Scientist: The target is the Ribonucleases P/MRP subunit Pop8-like domain-containing protein from Serendipita vermifera MAFF 305830: MPRSKTKPAHRDSLTRLRLTVTPPSKDELLLRQTIQQALEQTFGLSRAFTYFDFVVNETDSDEIVIQVATLDASYFTAALAAFSGHNTFSVKEQVDFLPED

The starting design is a 93-residue minibinder: SIPVKEFRKLMIKLMKKMQKLFAKYDDMKIKEAYLNVLLSENTSEAEQSLKELRKEVKKLQKKEDDELIDEIIDLINELIVAVKKVKAEEANN

The two are predicted to dock like this:
Amino acid sequence: MPRSKTKPAHRDSLTRLRLTVTPPSKDELLLRQTIQQALEQTFGLSRAFTYFDFVVNETDSDEIVIQVATLDASYFTAALAAFSGHNTFSVKEQVDFLPED
Amino acid sequence: SIPVKEFRKLMIKLMKKMQKLFAKYDDMKIKEAYLNVLLSENTSEAEQSLKELRKEVKKLQKKEDDELIDEIIDLINELIVAVKKVKAEEANN
């Protein structure tokens, strides 16, 4: 096991989640409401409004890309996978990076 | 319609600012009031829930000196005006 120290500055680390949305939607208001609803249903109000933002992606796809703090990524993937509503989400890709990449 | 598009744009701005607010303040009553805004299904519910959210955020404003809180209250006031315009448009159709 490597030497344990205080965690590095992981608040600077970001994760992009590429999601397939079924049925397809690019309606930012509805997508934000749905993602927040998914978090609320899985983790309650304490995590319902966890920060995320949209990253610009290709216009003609059924995919969206959201960007979150890496520490929060598992909450989003778990909540979206468990969510059952009008739209459903499938995680196609997850990439962690530092902001200057 | 133009009033509906304006309301939707203001709602996206509110959602972004509320995420910032909850990163700084863990206030369950504000979260509950905000959830009710997100769950509203018509203009009357939206107007009432926005007024309740404003009431709760004003309680935080009394306790904290923070420009973000002031900006959120101003945005809620803009949203209430916008929802009233949508209501007026619905009544005319």
């Amino acid at each position: 096991m490597p030497r344990s120290k205080t965690k590095p500055a992981h608040r600077d680390s970001l994760t992009r989640l590429r999601l397939t949305v079924t049925p397809p939607s690019k309606d930012e208001l509805l997508l934000r409401q749905t993602i927040q609803q998914a978090l609320e249903q899985t983790f309650g109000l304490s995590r319902a409004f966890t920060y995320f933002d949209f990253v610009v992606n290709e216009t003609d796809s059924d995919e969206i890309v959201i960007q979150v703090a890496t520490l929060d990524a598992s909450y989003f993937t778990a909540a979206l996978a468990a969510f059952s509503g009008h739209n459903t989400f499938s995680v196609k890709e997850q990439v962690d990076f530092l902001p200057e990449d | 319609s133009i009033p509906v598009k304006e309301f939707r744009k203001l709602m996206i701005k509110l959602m972004k600012k509320m995420q910032k607010l909850f990163a700084k303040y863990d206030d369950m009553k504000i979260k509950e009031a905000y959830l009710n805004v997100l769950l509203s299904e018509n203009t009357s519910e939206a107007e009432q829930s926005l007024k309740e959210l404003r009431k709760e955020v004003k309680k935080l404003q009394k306790k904290e000196d923070d420009e973000l809180i002031d900006e959120i209250i101003d945005l809620i006031n803009e949203l209430i005006v916008a929802v009233k315009k949508v209501k007026a448009e619905e009544a005319n159709n």

Where do they meet?

Colleague: The binder's first helix lies against target residues Asp27, Glu28, Leu29, Arg32 and Gln33, and the loop from Phe49 to Phe52. Its second helix meets the target's Leu45, Ser46 and Phe49. All structures and binding outcomes here are computed, not measured.

Scientist: Binder Met28, in the second helix, rests on target Leu45. Would Met28Pro lose grip?

Colleague: Yes, its predicted grip loosens sharply. Proline makes no stable target contact and, lacking a backbone amide hydrogen, may also disturb the helix.

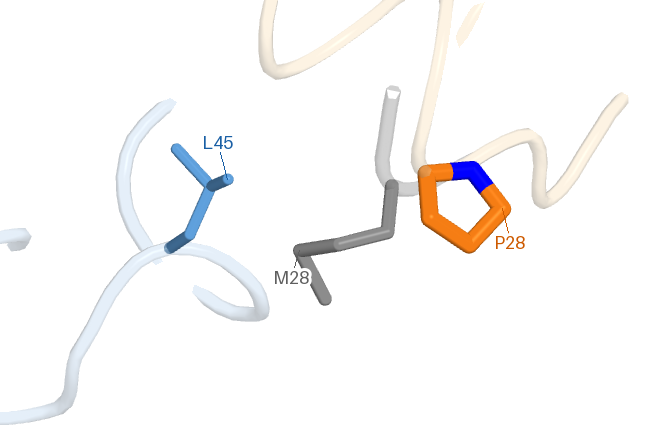
Met28Pro beside target Leu45, with the old side chain gray, the new one orange and target residues blue. These views use one predicted model apiece and draw its polar contacts as dashes; a bond that most other predictions lack is treated as absent in the text.

Scientist: On the same helix, Glu32 only grazes target Leu45. Does Glu32Arg raise, lower or preserve binding?

Colleague: It roughly preserves predicted binding. Arginine settles against Leu45, apparently adding little, so the edit is not kept.

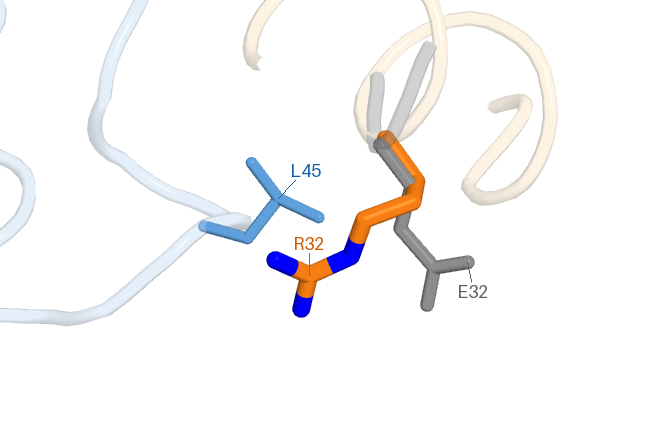
Glu32Arg beside target Leu45.

Scientist: Back at binder Met28 and its contact with target Leu45, is Met28Ile likely to gain or lose affinity?

Colleague: It is expected to lose affinity. Isoleucine still touches Leu45, but binder Lys31 loses its hydrogen bond to the backbone of target Ser46. Methionine's flexible, unbranched chain may seat this helix better than isoleucine or proline does.

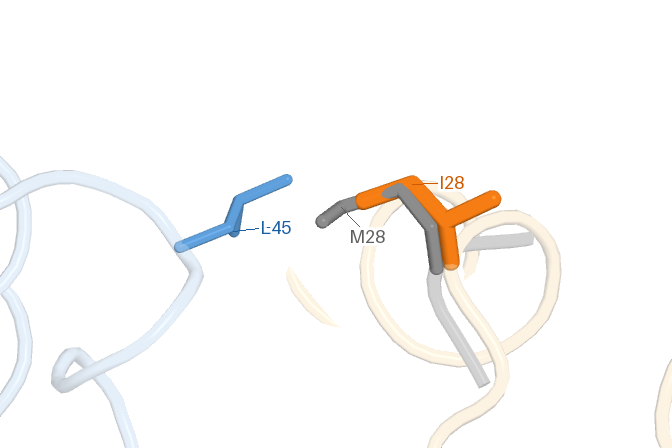
Met28Ile beside target Leu45.

Scientist: Gln19, in the binder's first helix, hydrogen-bonds to the backbone of target Thr50 and touches Tyr51 and Phe52. Does Gln19Ala hold the target more firmly than the baseline?

Colleague: No, far less firmly in the prediction. Alanine keeps only the Tyr51 contact. Loops often expose backbone groups to polar partners, and losing that pairing probably accounts for much of the cost.

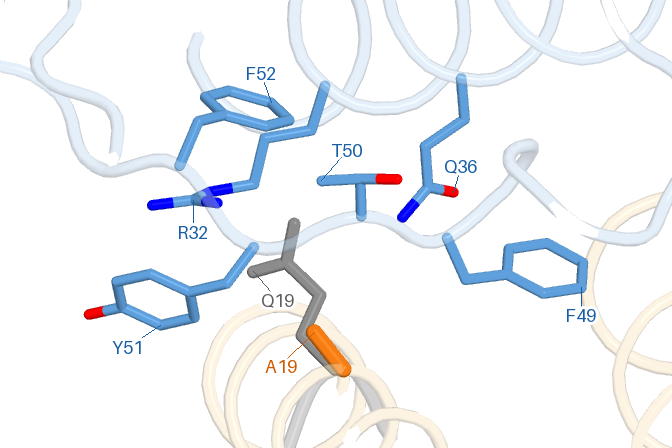
Gln19Ala with target Arg32, Thr50, Tyr51 and Phe52.

Scientist: Tyr34, in the binder's second helix, leans on target Phe49. Would Tyr34Leu loosen the grip?

Colleague: No, the modelled grip tightens, and this variant becomes the baseline. Leucine also touches Phe49, so the contacts alone don't explain the gain. A smaller, helix-friendly hydrophobic residue may fit more comfortably against the ring.

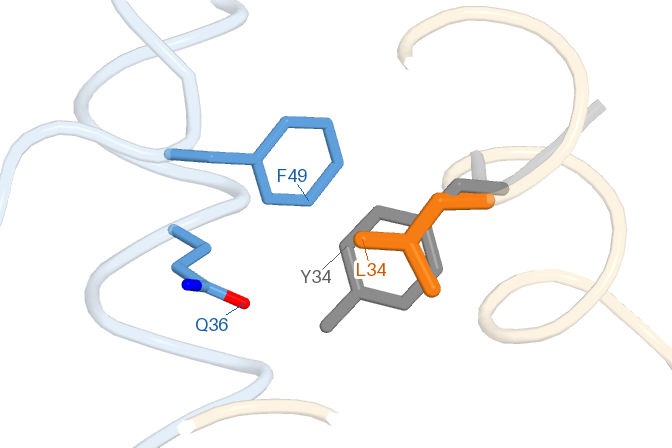
Tyr34Leu with target Gln36 and Phe49.

Scientist: Binder Met15, in the first helix, lies across target Arg32 and Gln33. What does Met15Leu do to binding?

Colleague: Predicted binding is about the same, and methionine stays. Leucine retains only Arg32, which suggests the Gln33 contact is dispensable here.

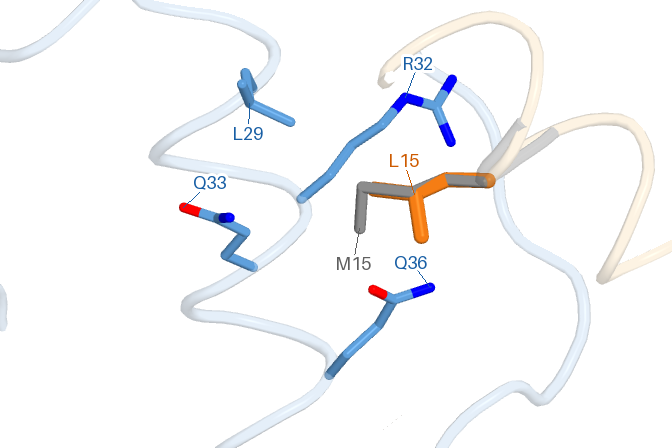
Met15Leu with target Leu29, Arg32, Gln33 and Gln36.

Scientist: Binder Lys31, in the second helix, touches target Leu45 and Phe49 while bonding to the Ser46 backbone. Should Lys31Leu gain or lose affinity?

Colleague: It is predicted to lose affinity. Leucine keeps both hydrophobic contacts but cannot make the hydrogen bond. Lysine seems to do two jobs, packing with its carbon chain and bonding with its amine.

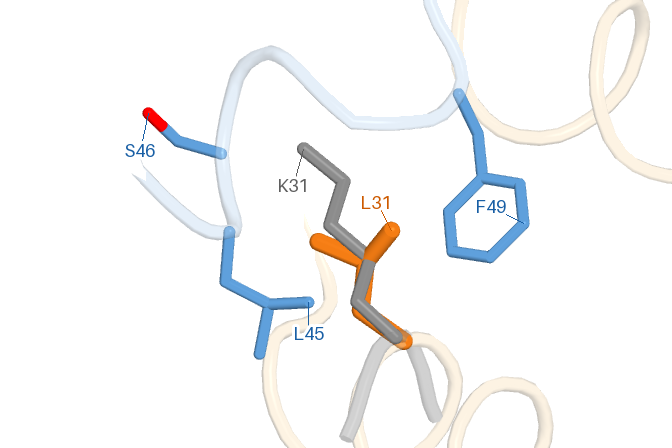
Lys31Leu with target Leu45, Ser46 and Phe49.

Scientist: Farther along that helix, Leu38 also meets target Phe49. Does Leu38Ala leave the target more firmly bound?

Colleague: No, less firmly, as modelled. Alanine loses Phe49 and only brushes target Gln33 and Gln36, probably leaving this spot underfilled.

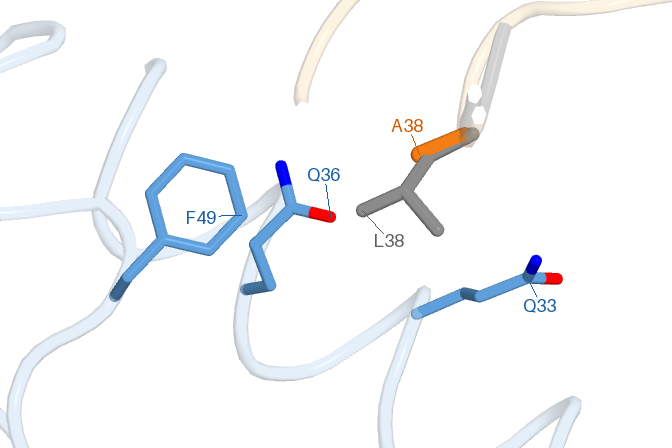
Leu38Ala with target Gln33, Gln36 and Phe49.

Scientist: Binder Lys16, in the first helix, sits against target Arg32 although both are positive. Would Lys16Phe lose grip?

Colleague: Yes, the predicted grip is much looser. Phenylalanine touches target Arg32, Tyr51 and Asp53, and binder Lys20 now reaches Tyr51. These contacts don't explain the drop, though a bulky nonpolar ring may sit poorly among charged groups.

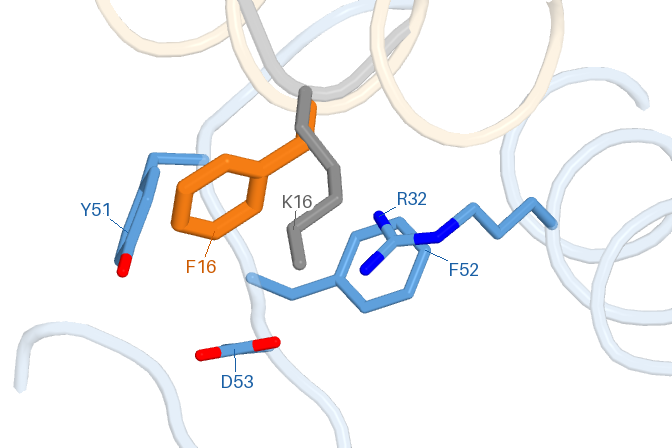
Lys16Phe with target Arg32, Tyr51, Phe52 and Asp53.

Scientist: The baseline's Leu34 rests on target Phe49. Does Leu34Ile raise, lower or preserve binding?

Colleague: It lowers computed binding. The Phe49 contact persists, so the cause may be shape: isoleucine branches next to the backbone and is less suited to a helix than leucine.

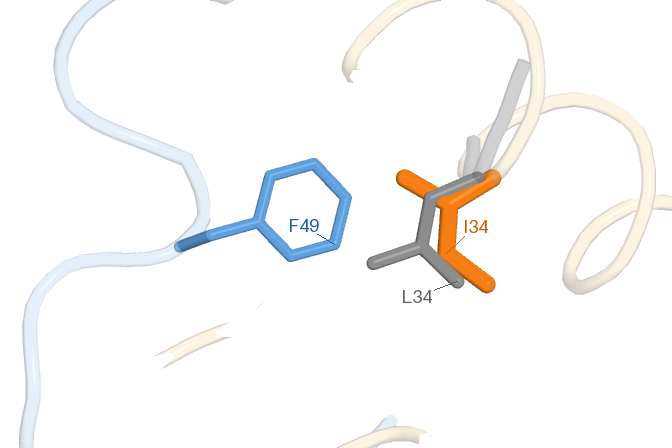
Leu34Ile beside target Phe49.

Scientist: In this baseline, binder Gln19 hydrogen-bonds to target Arg32 as well as the Thr50 backbone, and still touches Tyr51 and Phe52. Is Gln19Glu likely to gain or lose affinity?

Colleague: A large loss is predicted. The binder can't be placed reliably, so its new contacts are unknown. Glutamate is similar in size but carries a charge and lacks glutamine's hydrogen-bond donor. Together with the alanine result, that suggests the amide matters.

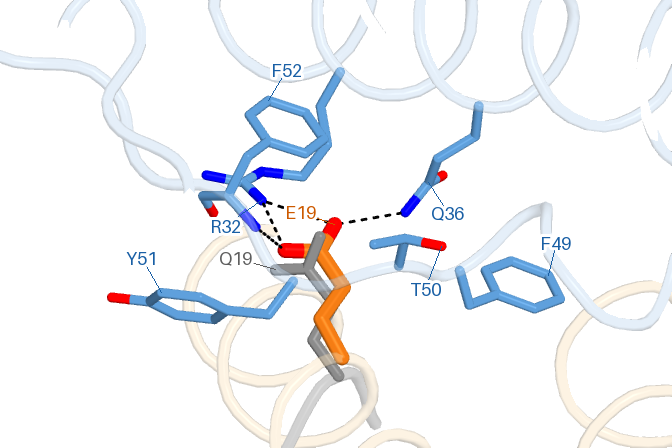
Gln19Glu with target Arg32, Thr50, Tyr51 and Phe52.

Scientist: Binder Arg8, in the first helix, forms a salt bridge with target Asp27 and touches Leu29. Does Arg8Tyr hold on more firmly than the baseline?

Colleague: No, its predicted hold is far weaker. Tyrosine keeps the Leu29 contact but offers Asp27 no positive charge, which is the likely cause.

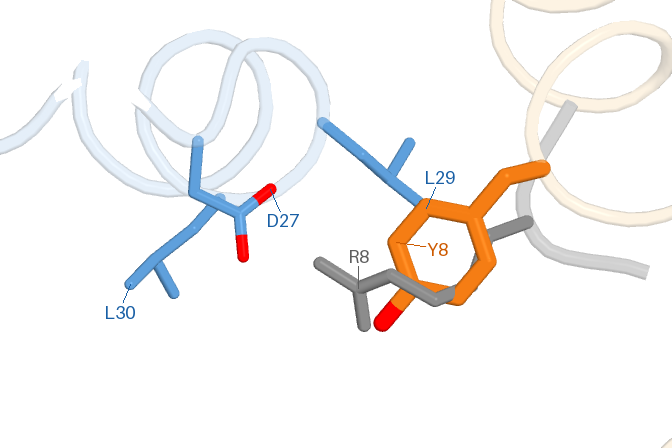
Arg8Tyr with target Asp27, Leu29 and Leu30.

Scientist: Returning to binder Leu38 against target Phe49, would Leu38Val loosen the grip?

Colleague: No, the modelled grip is about the same, and leucine stays. Valine trades Phe49 for target Gln33. Given the alanine result, enough bulk to pack somewhere may matter more than the particular partner.

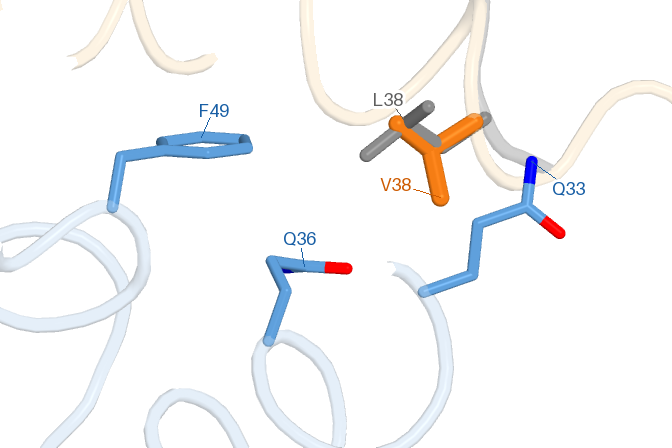
Leu38Val with target Gln33, Gln36 and Phe49.

Scientist: Leu35, in the baseline's second helix, touches target Leu45. Does Leu35Arg raise, lower or preserve binding?

Colleague: It raises predicted binding and joins Tyr34Leu in the baseline. Arginine keeps the Leu45 contact and also lies against target Glu40, forming a salt bridge. The gain plausibly comes from pairing charges without giving up packing.

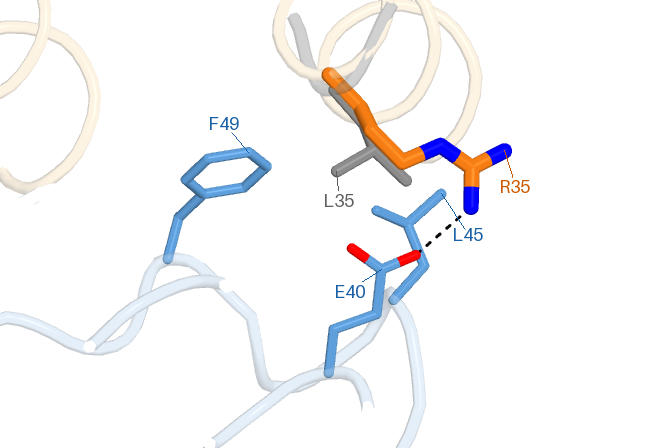
Leu35Arg with target Glu40, Leu45 and Phe49.

Scientist: Binder Arg8 still pairs with target Asp27 and rests on Leu29. Should Arg8Ile gain or lose affinity?

Colleague: It is expected to lose a great deal. Isoleucine retains Leu29, and binder Leu38 picks up target Gln33, but the salt bridge is gone. As with tyrosine, packing seems unable to replace it.

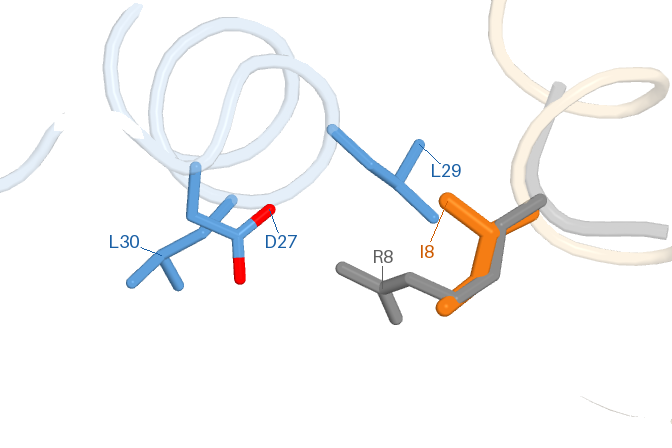
Arg8Ile with target Asp27, Leu29 and Leu30.

Scientist: Binder Phe22, in the first helix, meets target Phe49. Does Phe22Tyr leave the target more firmly bound?

Colleague: No, less firmly in the prediction. Tyrosine still meets Phe49, so the contacts give no clear reason. Its hydroxyl may be costly to bury.

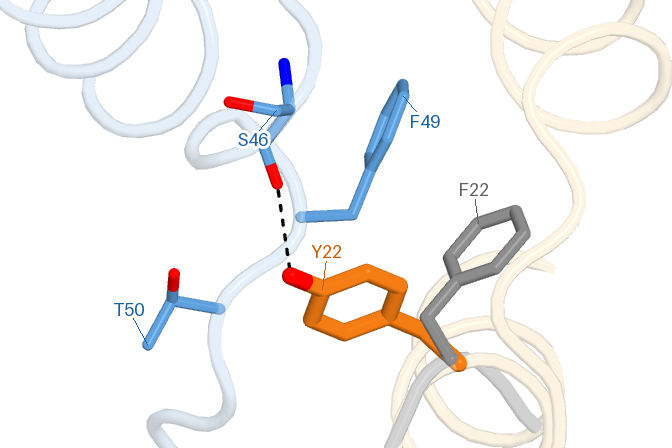
Phe22Tyr with target Ser46, Phe49 and Thr50.

Scientist: Which design comes out best overall?

Colleague: Tyr34Leu/Leu35Arg, which has a confidently modelled interface and is predicted to bind far better than the start: SIPVKEFRKLMIKLMKKMQKLFAKYDDMKIKEALRNVLLSENTSEAEQSLKELRKEVKKLQKKEDDELIDEIIDLINELIVAVKKVKAEEANN

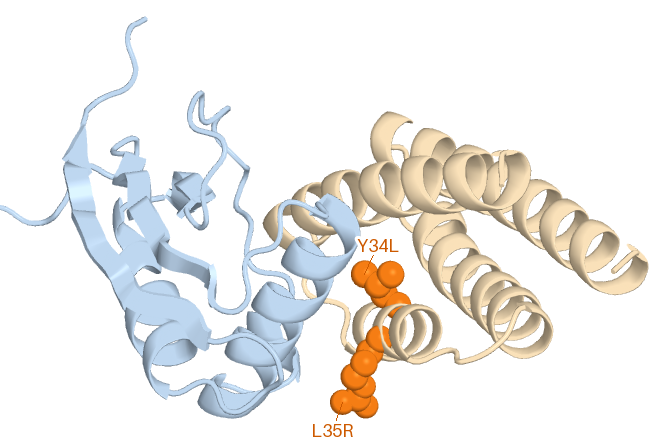
The whole final complex, with the target pale blue, the binder pale orange and the Tyr34Leu/Leu35Arg side chains as orange spheres.

Scientist: What does this target want from a binder?

Colleague: The predictions favor specific polar contacts around a hydrophobic patch. Binder Arg8 and Arg35 supply long, positive side chains for target Asp27 and Glu40. Binder Gln19 offers a neutral amide to target Arg32 and the Thr50 backbone, while binder Lys31 bonds to the backbone of target Ser46.

Over the target's Leu45 and Phe49, they favor a binder with flexible methionine at 28, phenylalanine at 22, leucine at 34, and leucine or valine at 38. They disfavor removing those polar contacts, and placing proline or isoleucine at 28, isoleucine or tyrosine at 34, alanine at 38, tyrosine at 22 or phenylalanine at 16. That phenylalanine shows that adding contacts and removing a like-charge pairing need not improve predicted binding.